Biochemist: This site on the Helitron-like helicase from Hamiltosporidium mixes greasy side chains with backbone groups that need hydrogen bonds. How can a 93-residue minibinder satisfy both?

The target sequence is: MKQKYQDAMAIVRKYGKPDLFITMTCNPNYAEISENLDANEKRENRPDLVDRVFREKHKALMADIIKNKIFGKVKAYCYVIEFQNRGLPHAHILITLEAILSHAMQH

The starting binder is: SEEEELRAEVKRKAAELKKQGFSDEEIVKRLAKEAKTALEAFFVLEYWTDNVPEDSGNFVISIAPELAERAKKYFGRLEKENKDIGIKILIVN

Modelled complex:
């Protein structure tokens, strides 16, 4: 956790305050979790499955942001994955955009 | 450490705003607007995650309306595809 914050500090020193602060919270009811439990298995007994499903969804989100550019071209990014609230994963993501949409904002 | 001191300061500011009656969403928006570093921003996001229920779904807090519209359009697409992934976005610029 502290190492990832130190990596974020290096990015900020180069690029300034990020444009987007994103958190992704694991939904314990993801269909991909229930579809991959054996009969009589419980989610609470399969943290490996929960983590794998979350990481797949996190990868998909990052691909949408970075590769599919849903917010525009990304100049810099970093993320940290944490296990809070009884071991469910969260991802905190900082994004600095290459072209800020300030002119479209008219503020 | 300096990081721990900054985290505590963000939490202290949030607690003061909460005593003044601001909602957590309003607190996060104010603190995000005032944040000057990524580390400050991380601690604001950390506060938000700690104080918003895990089952709250996708939503956006923003001072940048065009990016907020893009985020809501993206969430609408995910909802149509039955992909509730629990995304919270704080847009500050």
């Amino acid at each position: 956790m502290k190492q990832k914050y130190q990596d974020a500090m290096a990015i900020v020193r180069k690029y300034g305050k990020p444009d987007l602060f994103i958190t992704m919270t694991c939904n314990p009811n993801y269909a991909e979790i229930s579809e991959n439990l054996d009969a009589n298995e419980k989610r609470e007994n399969r943290p490996d499955l929960v983590d794998r499903v979350f990481r797949e969804k996190h990868k998909a989100l990052m691909a949408d942001i970075i590769k599919n550019k849903i917010f525009g071209k990304v100049k810099a990014y970093c993320y940290v994955i944490e296990f809070q609230n009884r071991g469910l994963p969260h991802a905190h993501i900082l994004i600095t955009l290459e072209a800020i949409l300030s002119h479209a904002m008219q503020h | 450490s300096e990081e721990e001191e900054l985290r505590a300061e963000v939490k202290r500011k949030a607690a003061e705003l909460k005593k003044q009656g601001f909602s957590d969403e309003e607190i996060v928006k104010r603190l995000a607007k005032e944040a000057k570093t990524a580390l400050e921003a991380f601690f604001v996001l950390e506060y938000w995650t700690d104080n918003v229920p895990e089952d709250s779904g996708n939503f956006v807090i923003s001072i940048a309306p065009e990016l907020a519209e893009r985020a809501k359009k993206y969430f609408g697409r995910l909802e149509k595809e039955n992909k509730d992934i629990g995304i919270k976005i704080l847009i500050v610029n």

Structural biologist: It begins with helices against the hydrophobic surface and its second strand paired with a target strand. All structures and binding effects here are inferred by computation, not observed.

Biochemist: What about Leu45Ala + Ile85Gly, in the binder's third helix and a loop?

Structural biologist: The pair is predicted to diminish binding. Ala45 keeps target Phe21 and His92 but loses Ile22, while Gly85 gives up target Tyr30 and Lys57. The pose shifts, and lost hydrophobic bulk at either position could be responsible.

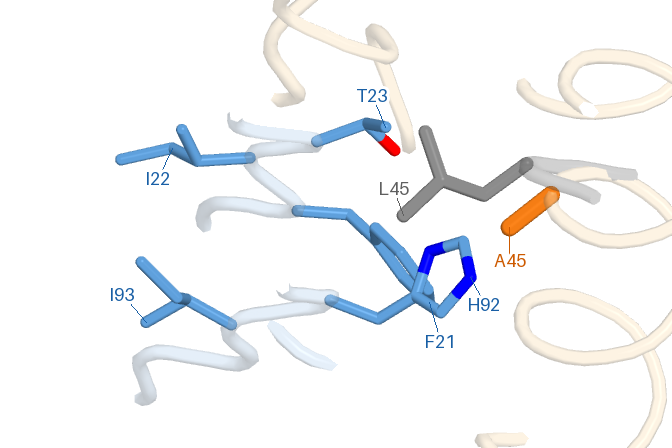
Leu45Ala near target Phe21, Ile22 and His92, with the old side chain gray, the new one orange and target residues blue. These views use one predicted model apiece and draw its polar contacts as dashes; the text goes by what most predictions agree on, which may be fewer bonds.

Biochemist: And Leu39Trp + Gly86Val, in the third helix and second strand?

Structural biologist: That variant is predicted to bind more weakly. Trp39 meets target Tyr5 and Met9, as leucine does. Val86 retains the backbone hydrogen bond to target Thr25 and adds contact with Asn27, so these contacts don't explain the decline.

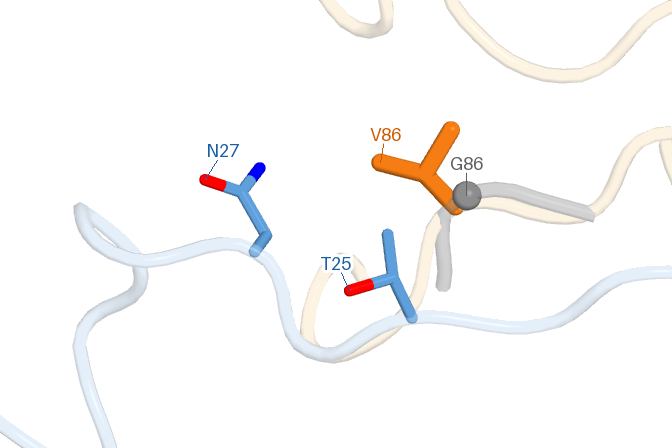
Gly86Val beside target Thr25 and Asn27.

Biochemist: How about Leu45Ile + Glu66Asp, the latter in the fourth helix?

Structural biologist: Weaker binding is predicted, and the binder has no reliable placement. Glu66 has no steady partner to lose, which casts suspicion on position 45 without isolating it.

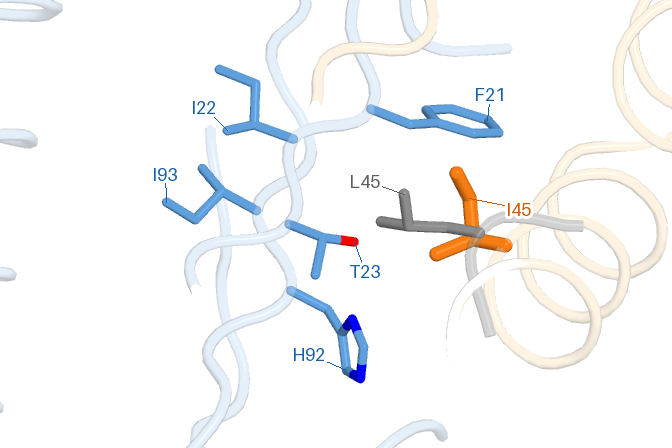
Leu45Ile with target Phe21, Ile22 and His92.

Biochemist: What does Ile91Lys do in the second strand?

Structural biologist: It is predicted to diminish binding. Isoleucine rests against target Leu20, a hydrophobic neighbor that probably suits a charge poorly, though the variant's pose is uncertain.

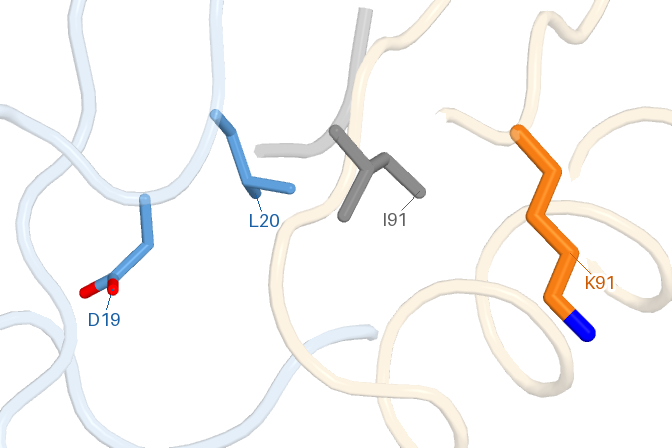
Ile91Lys laid onto the earlier pose, near target Asp19 and Leu20.

Biochemist: And Leu45Val by itself?

Structural biologist: This too is predicted to bind more weakly, with no dependable pose. Valine is shorter and less comfortable in a helix, so it may fail to span target Phe21, Ile22 and His92 as leucine does.

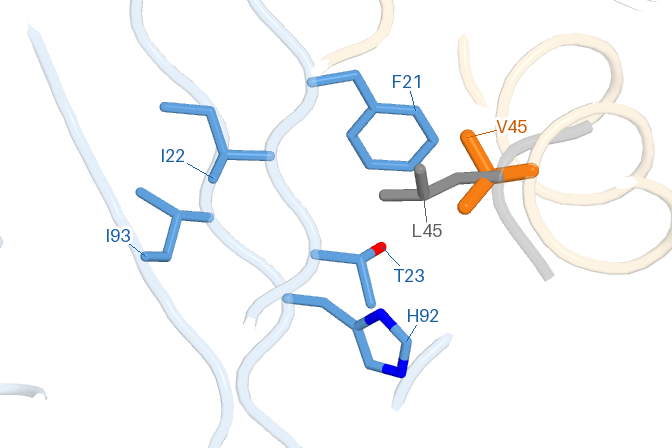
Leu45Val facing target Phe21, Ile22 and His92.

Biochemist: What about Leu45Trp + Asn93His, which also changes the binder's last residue?

Structural biologist: Predicted binding is about the same. Trp45 keeps target Phe21 and His92, while His93 trades a hydrogen bond to target Asp19 for contact with Lys17. Position 45 seems to tolerate bulk, but neither substitution is kept.

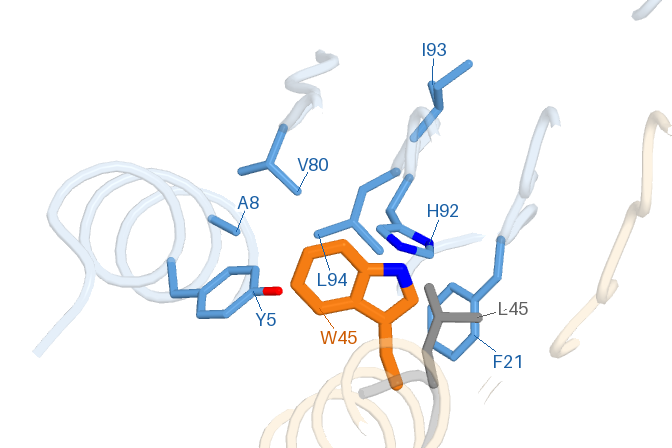
Leu45Trp among target Phe21, His92 and Leu94, with the old binder laid onto the new pose.

Biochemist: And Leu90Phe + Val92Pro, in the second strand?

Structural biologist: They are predicted to diminish binding sharply, leaving no trustworthy pose. Both original residues touch target Phe21, and their backbones pair with Phe21 and Asp19, respectively. Proline lacks an amide hydrogen and may break that pairing, although phenylalanine could contribute.

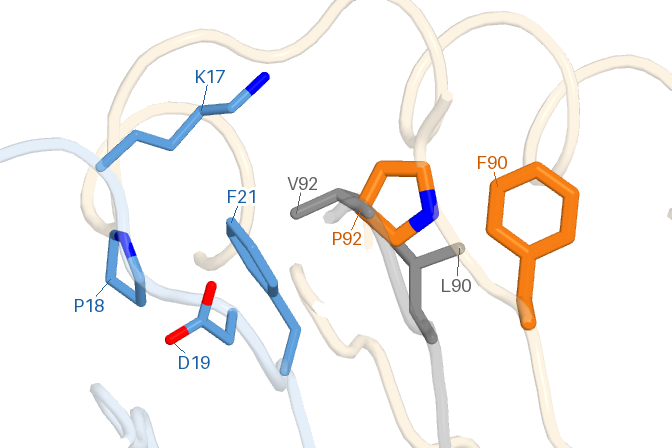
Leu90Phe + Val92Pro laid onto the earlier pose, beside target Asp19 and Phe21.

Biochemist: What happens with Ile85Tyr, in the loop before that strand?

Structural biologist: It is predicted to boost binding. Tyrosine preserves the backbone hydrogen bond to target Tyr30 and the contact with Lys57, and also reaches Met24, Ala60 and Leu61. Its ring plausibly buries more hydrophobic surface. This becomes the best design so far.

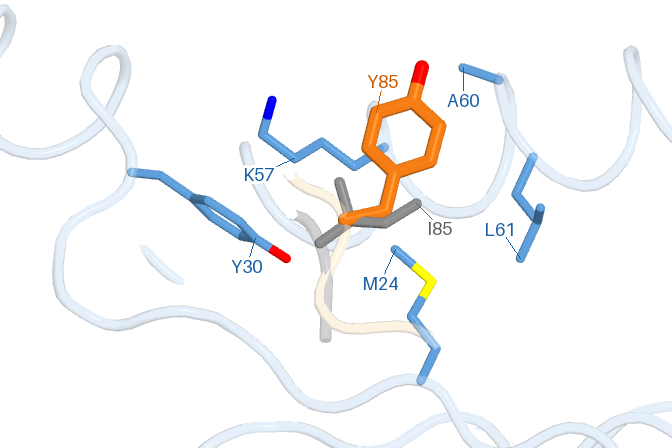
Ile85Tyr among target Met24, Tyr30, Lys57, Ala60 and Leu61.

Biochemist: From there, what of Ser1Ala + Glu46Ser, at the amino terminus and in the third helix?

Structural biologist: The result is predicted to bind more weakly. Position 1 has no steady partner either way. Ser46 removes a like charge near target Glu82 but only grazes the surface, and binder Asp84 loses its hydrogen bond to target Asn27. That may outweigh any relief from repulsion.

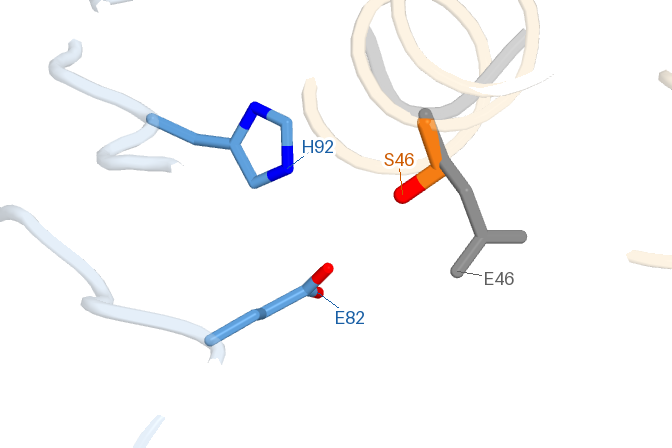
Glu46Ser near target Glu82 and His92.

Biochemist: And Glu3Asp + Ala38Pro, in the first and third helices?

Structural biologist: This step is predicted to diminish binding. Asp3 gains a salt bridge to target Arg13, but position 38 moves from target Ala8 and Val12 to Gly16 and Lys17. In the shifted pose, binder Lys33 and Ala35 lose backbone hydrogen bonds to target Lys17, perhaps the greater cost.

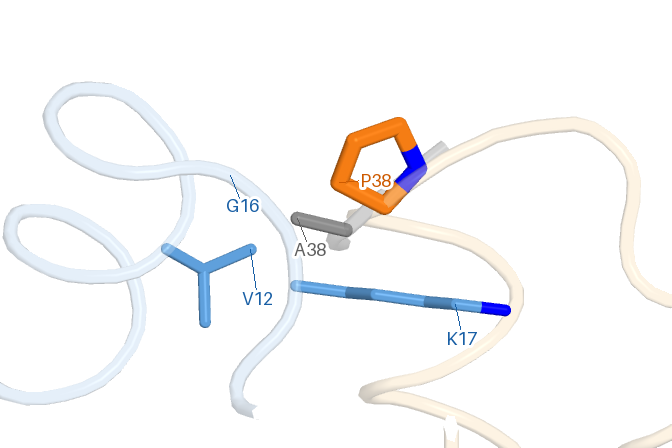
Ala38Pro near target Val12, Gly16 and Lys17, with the old binder laid onto the new pose.

Biochemist: What does Ser62Ile do in the first strand?

Structural biologist: The variant is predicted to bind more tightly and is carried forward. Serine has no steady contact, whereas isoleucine lies against target Phe21 and pairs with its backbone, originally binder Leu90's role. The pose shifts, apparently because a hydrophobic, strand-favoring residue helps the first strand take over. Binder Tyr85 loses target Tyr30 and Lys57 in the move.

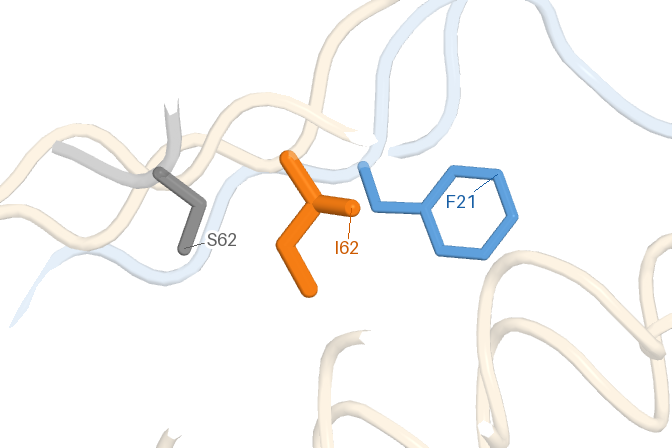
Ser62Ile beside target Phe21, with the old binder laid onto the new pose.

Biochemist: How about Ala35Leu + Phe42Ser, in a loop and the following third helix?

Structural biologist: Far weaker binding is predicted, without a credible pose. Ala35 only brushes the target, but Phe42 nestles among target Tyr5, Met9, Val80, His92 and Leu94. Small, polar serine probably leaves that pocket empty, though the two effects aren't separated.

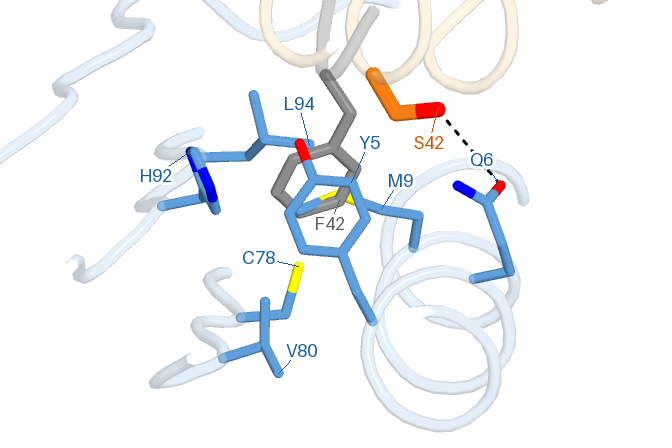
Phe42Ser among target Tyr5, Met9, Val80, His92 and Leu94.

Biochemist: And Phe59Ile + Ile87Val, one in each strand?

Structural biologist: Together they are predicted to boost binding, giving the best design so far. Ile59 keeps target Met24 but loses Leu61, and position 87 has no steady contact before or after. Elsewhere, binder Ile61 gains target Phe71, and binder Asp84 gains target Tyr30 and Ala31, so the benefit may be indirect.

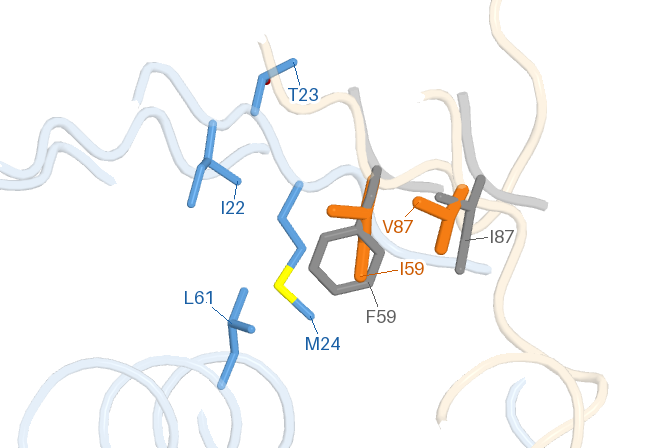
Phe59Ile + Ile87Val with target Ile22, Thr23, Met24 and Leu61.

Biochemist: What about Ala35Gln alone?

Structural biologist: It is predicted to diminish binding. Binder positions 35 and 36 both lose backbone hydrogen bonds to target Lys17, suggesting that the larger side chain unsettles this loop.

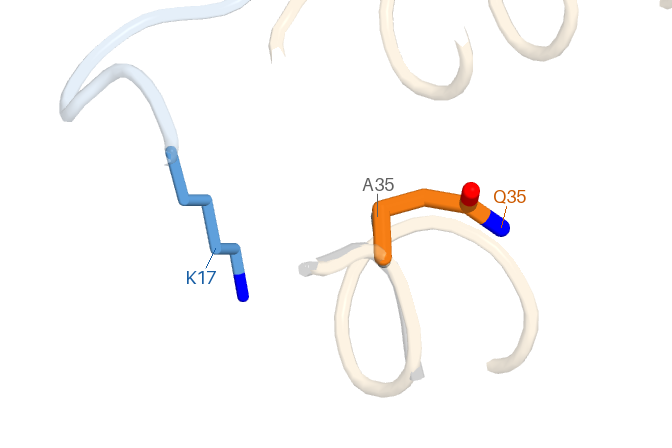
Ala35Gln beside target Lys17.

Biochemist: And Glu66Ser, in the fourth helix?

Structural biologist: Predicted binding is essentially unchanged, so glutamate stays. It merely skims target Ala104, and serine has no steady partner, so little seems at stake.

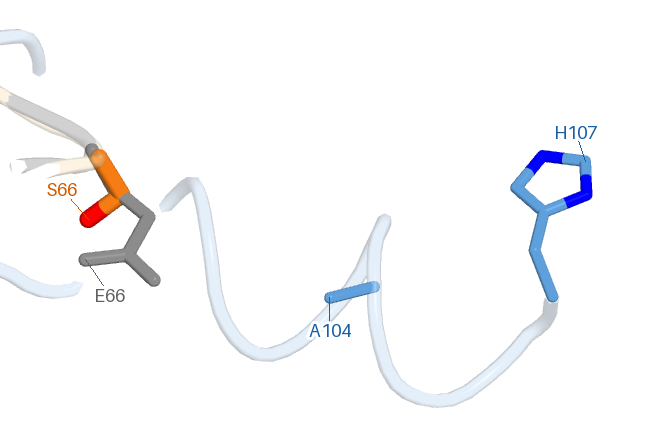
Glu66Ser near target Ala104 and His107.

Biochemist: What of Ser1Asp + Lys36Arg, both in loops?

Structural biologist: They leave predicted binding about level and aren't kept. Position 1 still has no steady partner. Arg36 loses the backbone hydrogen bond to target Lys17, so that bond alone may matter little.

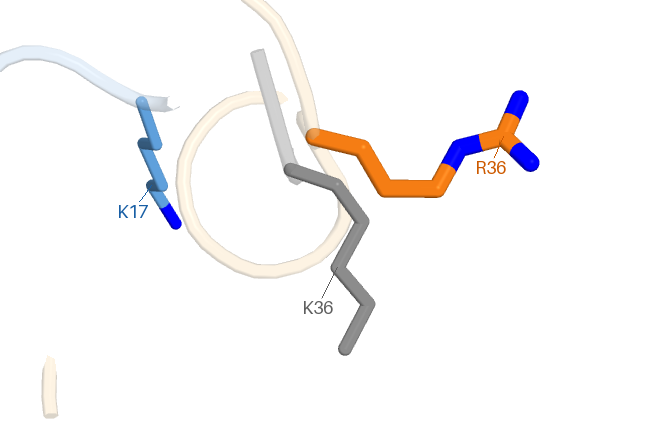
Lys36Arg beside target Lys17.

Biochemist: Which design is best overall?

Structural biologist: The one carrying Phe59Ile + Ser62Ile + Ile85Tyr + Ile87Val. It is predicted to bind far more tightly than the start, with a confidently modelled interface.

Its sequence is: SEEEELRAEVKRKAAELKKQGFSDEEIVKRLAKEAKTALEAFFVLEYWTDNVPEDSGNIVIIIAPELAERAKKYFGRLEKENKDYGVKILIVN

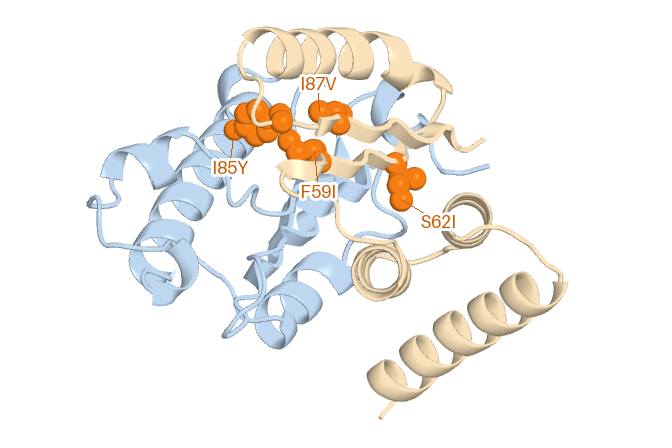
The final complex, with the target pale blue, the binder pale orange and side chains differing from the start as orange spheres.

Biochemist: So what does this target want from a binder?

Structural biologist: The predictions favor a paired strand flanked by hydrophobic helices. Binder Asn58, Val60 and Ile62 form backbone hydrogen bonds with target Thr25, Thr23 and Phe21, and isoleucine suits position 62 better than serine. On one side, aromatic binder Phe42 fills the pocket around target Val80 and Leu94, while position 45 appears to need a hydrophobe with at least leucine's reach. On the other, binder Tyr74 and Phe75 together cover target Leu61 and Phe71. Binder Tyr85 helps in the earlier pose, though its final role is unclear.

The predictions also favor small alanine at binder position 35, where the loop backbone meets target Lys17. They argue against shrinking the hydrophobic anchors, placing a charge against target Leu20 and, more tentatively, putting proline in a contacting strand or helix.